Interviewer: The target is an NHLP-related RiPP peptide from Xanthomonadales: MPTNSNLEALFDKLANDDGFRSRLEANPAAALGELGIEVPAAMKNETVNLPSKEAVQAKRAQWLAQAHDAPHAMMIFFCLK

The starting antibody Fv, numbered sequentially along each chain, is: VH: EVQLVESGGGLVQPGGSLRLSCAASGFTFSDYSMHWVRQAPGKGLEWVASIYPKYGITSYADSVKGRFTISADTSKNTAYLQMNSLRAEDTAVYYCARADIVRDESGTGELVLAYWGQGTLVTVSS VL: DIQMTQSPSSLSASVGDRVTITCRASQSISGDLAWYQQKPGKAPKLLIYSDTTLQSGVPSRFSGSRSGTDFTLTISSLQPEDFATYYCQQDLPYRLAFTFGQGTKVEIK

Designer: Every structure and every change in binding described here is a prediction, not a measurement.

Interviewer: The first trial is heavy-chain Gly109Ala, in CDR-H3. What happens?

Designer: Predicted affinity is about the same, so the starting design remains the current lead. The added methyl rests against target Phe77, which glycine only grazes, but heavy-chain Tyr55 loses its hydrogen bond to target Glu46. The gain and loss may offset each other.

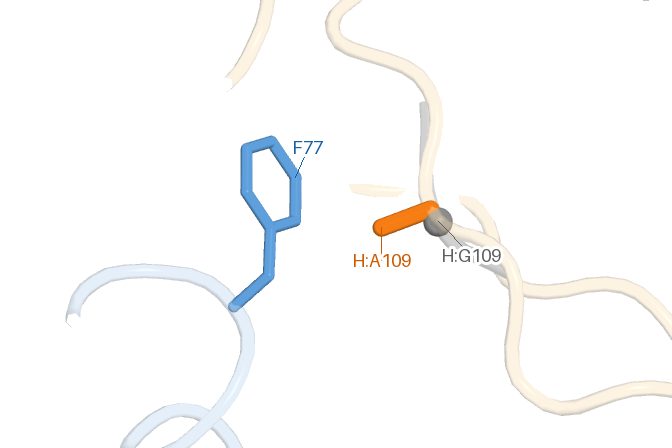
Heavy-chain Gly109Ala with target Phe77, showing the old side chain in gray, the new in orange and the target in blue. In every panel, a dashed line is a polar contact in that particular model; only those that persist from model to model count as bonds in the text.

Interviewer: What about heavy-chain Gly107Lys with light-chain Ser28Leu and Leu92Glu?

Designer: Predicted affinity falls. The lysine in CDR-H3 only brushes target Pro51 and Ala55, and light-chain position 28 has no lasting contact either way. In CDR-L3, glutamate gives up leucine's packing on target Gln66, and light-chain Arg95 loses its packing there too. Heavy-chain Ser106 also loses a backbone hydrogen bond to target Ser52. These losses may outweigh a new hydrogen bond from light-chain Tyr94 to target Trp63.

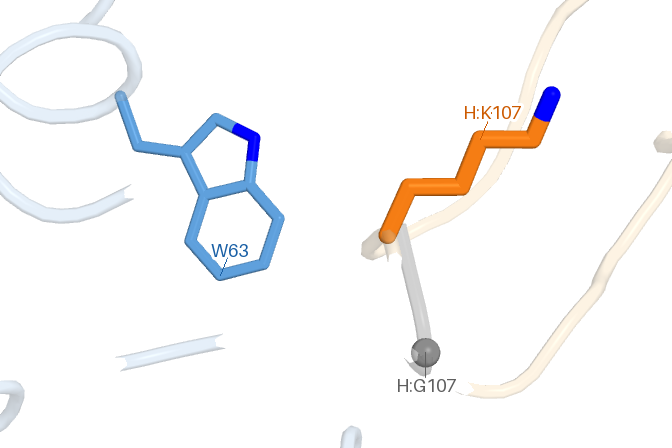
Heavy-chain Gly107Lys with target Trp63, the old binder overlaid on the new pose.

Interviewer: And light-chain Tyr94Leu alone, in CDR-L3?

Designer: Predicted affinity rises, and this becomes the current lead. Leucine keeps the packing on target Trp63 and Gln66 and the backbone hydrogen bond to Gln66. As the pose shifts, it trades target Met74 and Phe77 for Ala67, Ala73, Met75 and Ile76, while heavy-chain Ile57 also reaches Met75. A compact, branched side chain probably settles more easily into this largely nonpolar, helical surface.

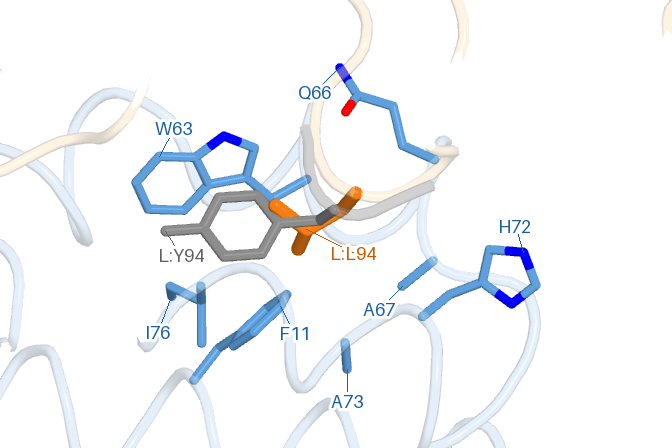
Light-chain Tyr94Leu among target Trp63, Gln66, Ala67, Ala73 and Ile76.

Interviewer: How do heavy-chain Gly107Ser and Gly109Ile fare with light-chain Pro93Ile?

Designer: That design is less likely to bind, by the model. Heavy-chain Ile109 packs against target Phe77, and light-chain Ile93 makes a backbone hydrogen bond to target Gln66. However, the pose moves, breaking backbone hydrogen bonds from heavy-chain Thr58 and Ser106 to target His72 and Ser52. Glycine and proline strongly influence loop shape, so replacing them may cost more than the new contacts repay.

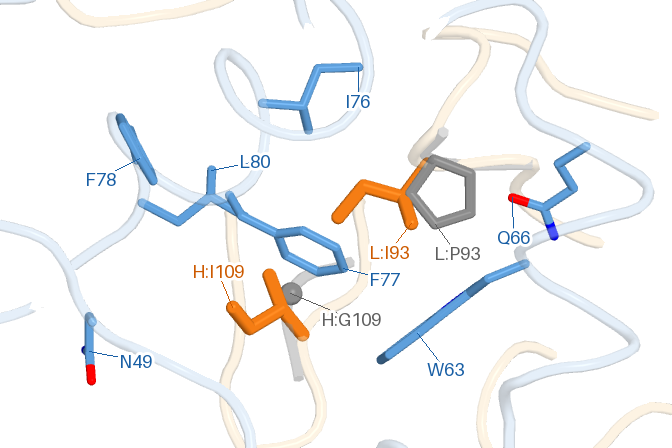
Light-chain Pro93Ile and heavy-chain Gly109Ile with target Trp63, Gln66 and Phe77.

Interviewer: Next come heavy-chain Thr58Leu, Arg103Glu and Thr108Tyr.

Designer: Predicted affinity is lower. In CDR-H3, Arg103 lies against target Asn49 and hydrogen-bonds to its backbone, whereas glutamate, lacking arginine's donors and reach, only skims target Lys81. Tyr108 exchanges target Trp63 for Ala55 and Lys59, and Leu58 in CDR-H2 retains the backbone bond to target His72. Losing arginine is a plausible cause, though it is not isolated.

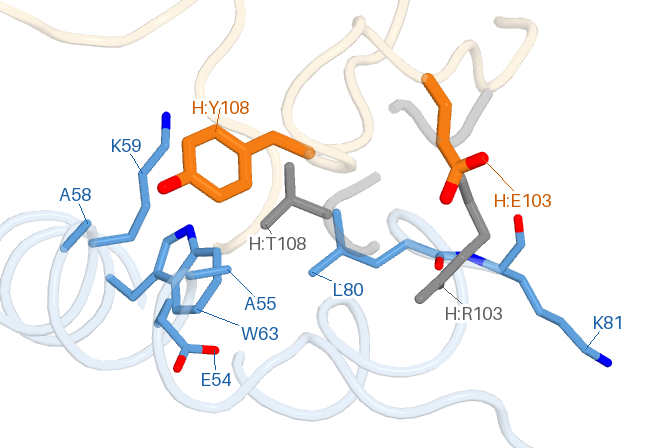
Heavy-chain Thr108Tyr and Arg103Glu with target Ala55, Lys59, Trp63 and Lys81.

Interviewer: What follows from heavy-chain Ser30Arg, Ile57Tyr and Gly107Ser?

Designer: Predicted affinity is higher, and all three swaps carry forward. In CDR-H2, Tyr57 sits on target Ile76, where isoleucine meets Pro71, His72 and Met75. The pose shifts, and CDR-H1 engages target Lys81 through Asp31's backbone and Tyr32's ring, although contacts with target His72, Ser52 and Trp63 are lost elsewhere. Heavy-chain Arg30 has no stable partner and Ser107 touches only lightly. The hold on the target's C-terminus may explain the gain, but the credit belongs to the set.

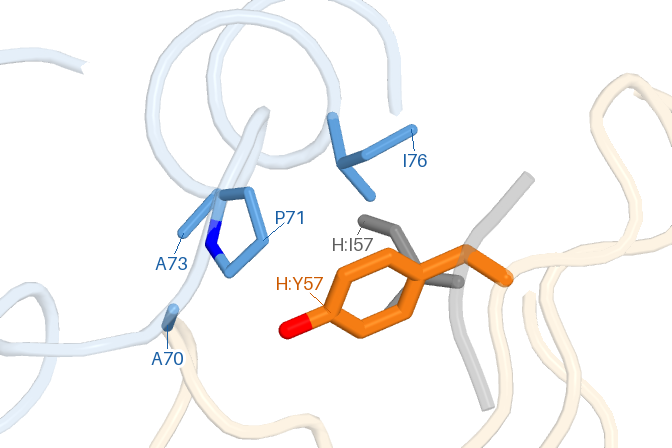
Heavy-chain Ile57Tyr with target Ala70, Pro71, Ala73 and Ile76, the old binder overlaid on the new pose.

Interviewer: How about heavy-chain Glu110Lys and Leu111Trp with light-chain Leu94Trp?

Designer: Predicted affinity falls sharply. Heavy-chain Trp111 packs against target Leu80, and light-chain Trp94 spreads onto target Phe11 and Phe78. But heavy-chain Lys110 puts a positive charge near target Lys59, the pose changes, and heavy-chain Asp31 lets go of target Lys81. Repulsion and excess bulk could both contribute.

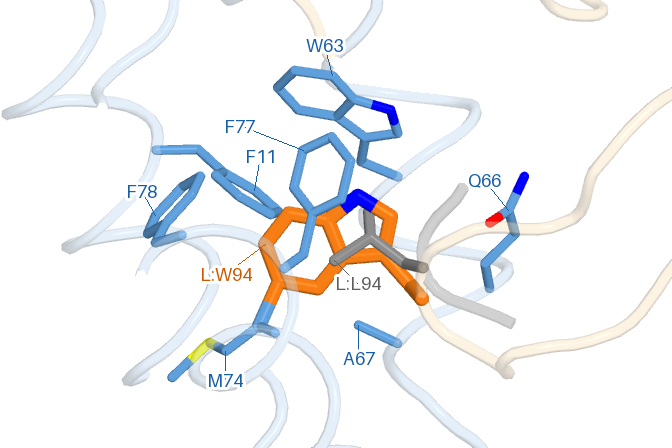
Light-chain Leu94Trp among target Phe11, Trp63, Gln66, Phe77 and Phe78.

Interviewer: And heavy-chain Ser106Asn and Glu110Gln with light-chain Leu92Val?

Designer: By the model, binding is less likely. Neither new CDR-H3 side chain finds a lasting partner, and valine meets target Gln66 as leucine does. The cost may be indirect: heavy-chain Thr108 loses its backbone hydrogen bond to target Lys59, and light-chain Ser30 leaves target Ala58.

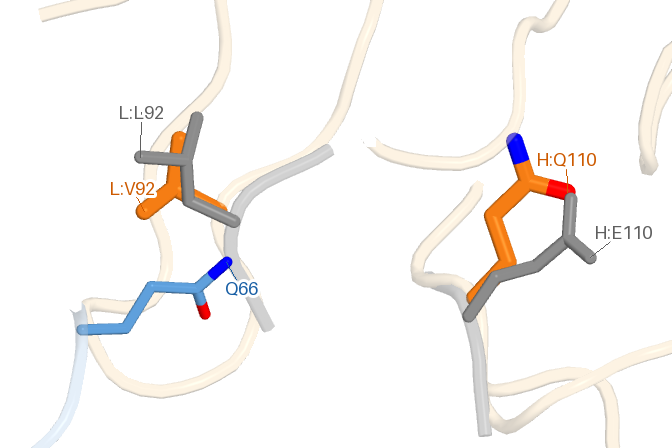
Light-chain Leu92Val and heavy-chain Glu110Gln with target Gln66.

Interviewer: What does heavy-chain Ser107Asn do by itself?

Designer: It lowers predicted affinity. Serine only grazes the target, while asparagine packs against target Asn49 and Leu50 and hydrogen-bonds to the Leu50 backbone. Meanwhile, heavy-chain Arg103 loses its bond to the target Asn49 backbone, and heavy-chain Asp31 its backbone bond to target Lys81. The new contacts seem to displace more useful ones.

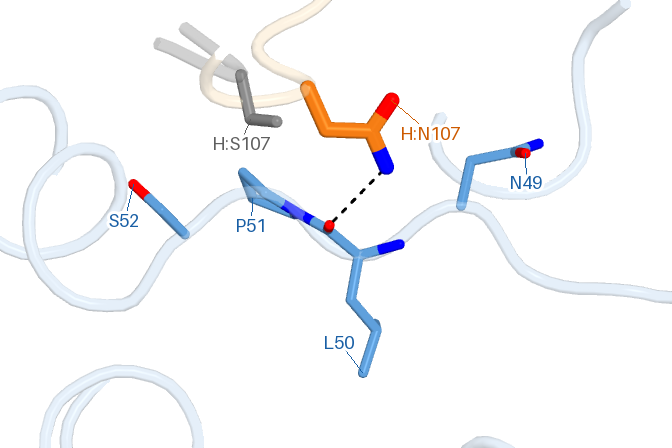
Heavy-chain Ser107Asn with target Asn49, Leu50, Pro51 and Ser52.

Interviewer: Then there are heavy-chain Tyr55Phe and Arg103Tyr with light-chain Leu92Tyr.

Designer: Predicted affinity drops. Without the hydroxyl, Phe55 in CDR-H2 cannot hydrogen-bond to target Glu46, though it gains packing on target Ile76 and Cys79. Heavy-chain Tyr103 stays against target Asn49 but lacks arginine's bonds to the Asn49 and Leu80 backbones. Light-chain Tyr92 still meets target Gln66. The lost polar contacts are a likely explanation.

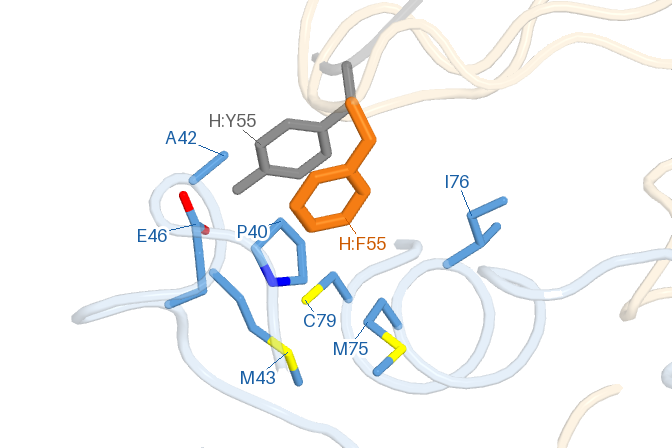
Heavy-chain Tyr55Phe with target Ala42, Met43, Glu46, Ile76 and Cys79.

Interviewer: What of heavy-chain Ser33Arg and Tyr57Thr with light-chain Asp32Met?

Designer: Predicted affinity is much lower. Neutral methionine in CDR-L1 cannot keep aspartate's salt bridge to target Lys59, and the short threonine loses tyrosine's contact with target Ile76. The arginine in CDR-H1 finds no stable partner, while heavy-chain Asp31, Tyr32 and Ile101 lose contacts with target Lys81. Several anchors go together, so no one swap takes the blame.

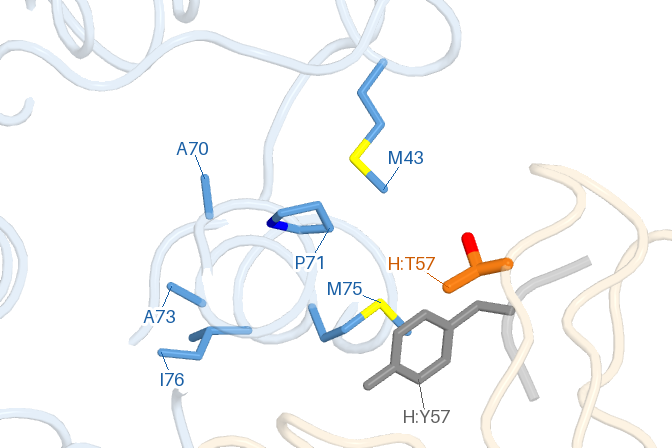
Heavy-chain Tyr57Thr with target Pro71, Ala73, Met75 and Ile76.

Interviewer: And heavy-chain Ser33Thr and Ser107Tyr with light-chain Ile29Ser?

Designer: The model makes this one less likely to bind. Threonine loses serine's faint touch on target Leu80, and tyrosine, despite its size, only skims target Leu50 to Ser52. In CDR-L1, Ser29 replaces packing on target Gln62 with a backbone hydrogen bond. Heavy-chain Asp31 releases target Lys81, which may outweigh packing gained elsewhere.

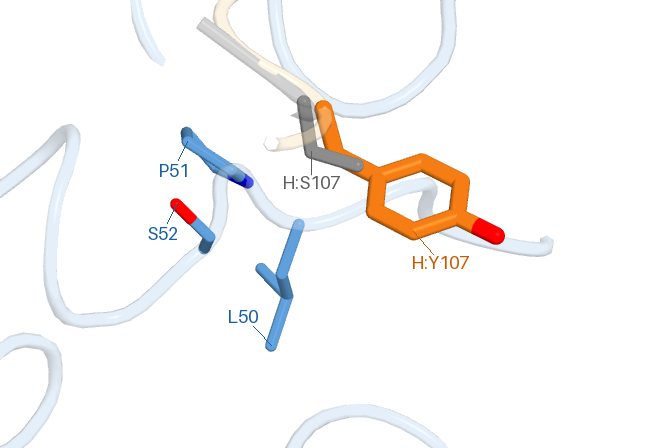
Heavy-chain Ser107Tyr with target Leu50, Pro51 and Ser52.

Interviewer: What happens with heavy-chain Ser33Arg plus light-chain Gln90Glu and Leu96Arg?

Designer: Predicted affinity falls steeply. In the current lead, heavy-chain Ser33 and light-chain Leu96 lie at the edge of target Leu80, and light-chain Gln90 brushes target Gln62. The variant cannot be placed reliably on the target, so contacts cannot explain the result. Positive charges beside a nonpolar leucine may be unwelcome, but that is conjecture.

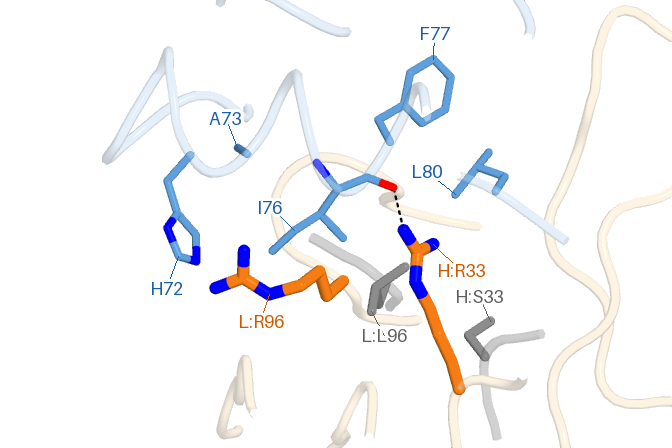
Heavy-chain Ser33Arg and light-chain Leu96Arg with target Ile76, Phe77 and Leu80.

Interviewer: How does heavy-chain Ser106Leu do alone?

Designer: Predicted affinity is essentially unchanged, and the swap is not kept. Serine has no persistent contact in the current lead, and leucine just reaches target Ser52, while light-chain Ile29 slips off target Gln62. This part of CDR-H3 seems to offer a hydrophobic side chain little to cover.

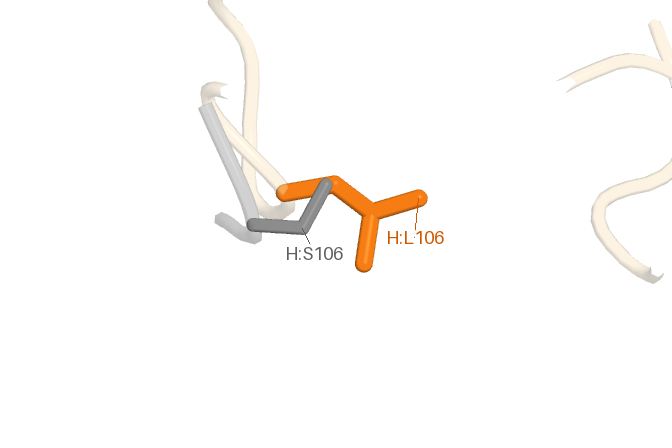
Heavy-chain Ser106Leu, with no target residue near enough to draw.

Interviewer: What about heavy-chain Asp31Asn, Tyr32Phe and Lys54Leu?

Designer: Predicted affinity rises, making this the current lead. In CDR-H1, Asn31 gives up the salt bridge to target Lys81 but keeps the packing and backbone bond, and adds a hydrogen bond to target Glu46. Phe32 lies against Lys81 as tyrosine does. In CDR-H2, Leu54 packs against target Glu46 and Met75, while heavy-chain Arg30 takes over lysine's salt bridge to Glu46. Together the swaps appear to add nonpolar contact while keeping that acid paired.

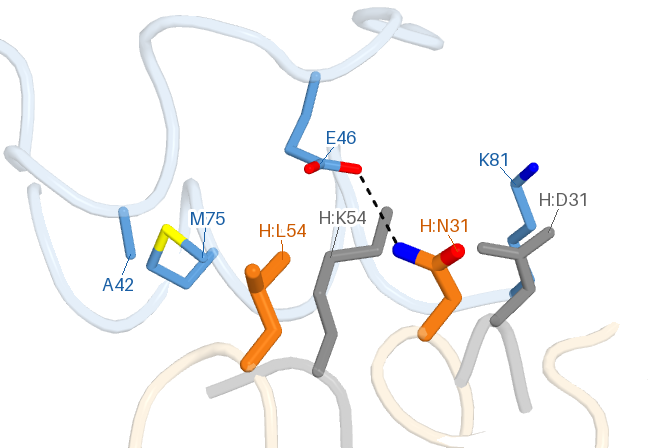
Heavy-chain Asp31Asn and Lys54Leu with target Ala42, Glu46, Met75 and Lys81.

Interviewer: Next are heavy-chain Tyr52Trp, Tyr55Ile and Glu105Thr.

Designer: That design is far less likely to bind, by the model. Both CDR-H2 replacements preserve packing, but Tyr52's hydrogen bonds to the target Met75 and Leu80 backbones disappear, as does Tyr55's to target His72. Heavy-chain Asn31 also loses its bond to target Glu46, while Thr105 keeps the backbone bond to target Ser52. Packing probably cannot substitute for those tyrosine hydroxyls.

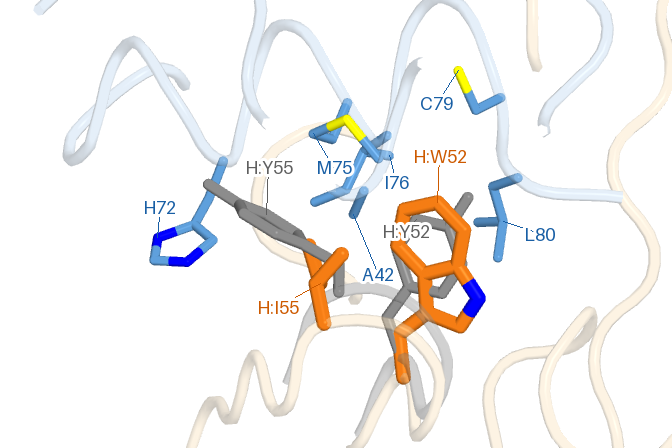
Heavy-chain Tyr52Trp and Tyr55Ile with target His72, Met75, Ile76, Cys79 and Leu80.

Interviewer: And heavy-chain Tyr57Asn, Asp100Val and Thr108Val?

Designer: There is a large fall in predicted affinity. Asparagine still meets target His72 but loses tyrosine's packing and hydrogen bond with target His68. In CDR-H3, Val108 loses threonine's packing on target Pro51 and its backbone bond to target Lys59, while position 100 only grazes target Lys81 either way. Shorter reach at 57 and a disturbed loop around 108 may share the cost.

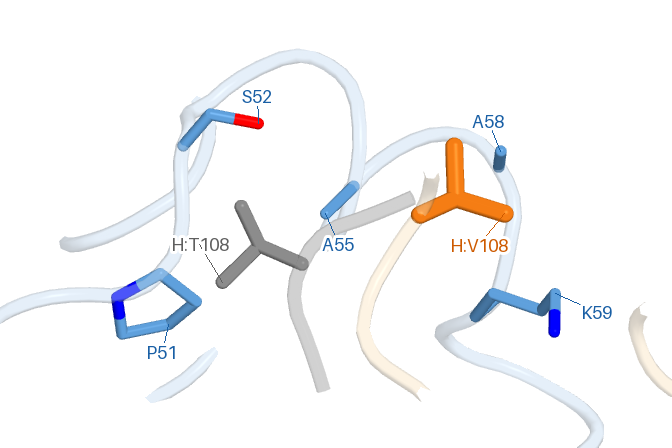
Heavy-chain Thr108Val with target Pro51, Ser52, Ala55 and Lys59.

Interviewer: What does heavy-chain Ser107Gln do?

Designer: Predicted affinity is far lower. Glutamine packs against target Ser52 but loses the backbone hydrogen bond that serine now makes to target Lys59. Heavy-chain Thr108 comes off target Pro51, and heavy-chain Tyr55 loses its bond to target His72. The longer side chain probably pushes the loop out of position.

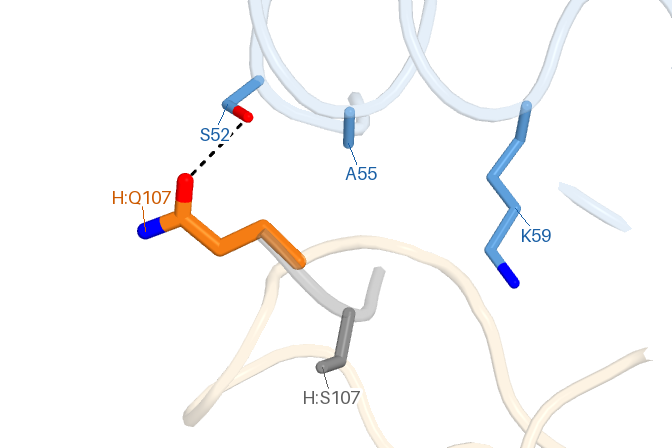
Heavy-chain Ser107Gln with target Ser52, Ala55 and Lys59.

Interviewer: Which design comes out best overall?

Designer: The one carrying light-chain Tyr94Leu and heavy-chain Ser30Arg, Asp31Asn, Tyr32Phe, Lys54Leu, Ile57Tyr and Gly107Ser. Its predicted affinity is far higher than the starting design's, and its interface is modelled with confidence.

Its sequence is: VH: EVQLVESGGGLVQPGGSLRLSCAASGFTFRNFSMHWVRQAPGKGLEWVASIYPLYGYTSYADSVKGRFTISADTSKNTAYLQMNSLRAEDTAVYYCARADIVRDESSTGELVLAYWGQGTLVTVSS VL: DIQMTQSPSSLSASVGDRVTITCRASQSISGDLAWYQQKPGKAPKLLIYSDTTLQSGVPSRFSGSRSGTDFTLTISSLQPEDFATYYCQQDLPLRLAFTFGQGTKVEIK

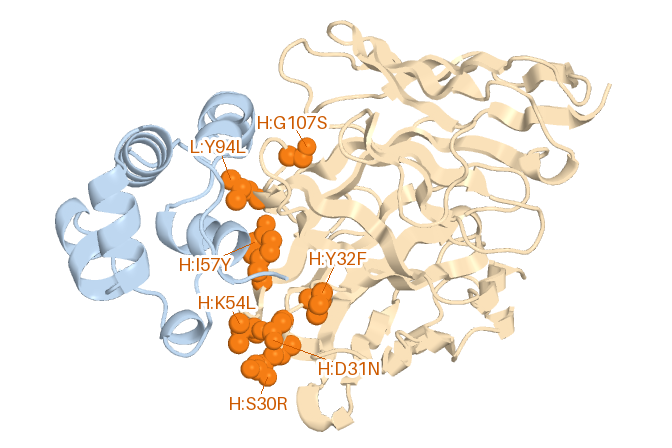
The whole final complex, with the target pale blue, the binder pale orange and side chains that differ from the start as orange spheres.

Interviewer: So what does this target want from a binder?

Designer: The predictions favor a moderately sized hydrophobic residue at light-chain 94, against target Trp63, Gln66, Ile76 and Phe77. Leucine there is the only gain traced to a single swap. They also favor a small residue at heavy-chain 107, where asparagine and glutamine each lower predicted affinity relative to serine.

The remaining preferences come from grouped swaps and modelled contacts, so they are less certain. Heavy-chain tyrosines at 52, 55 and 57 combine packing with hydrogen bonds along target His68 to Leu80. Heavy-chain Arg30, Asn31 and Leu54 give target Glu46 a countercharge, a donor and packing, while heavy-chain Asn31, Phe32 and Ile101 hold target Lys81. Heavy-chain Arg103 supplies donors to the target backbone, and light-chain Asp32 pairs with target Lys59.

The predictions argue against arginine at heavy-chain 33, positive charge beside target Lys59, and extra packing that comes at the expense of these hydrogen bonds or the hold on the target's C-terminus.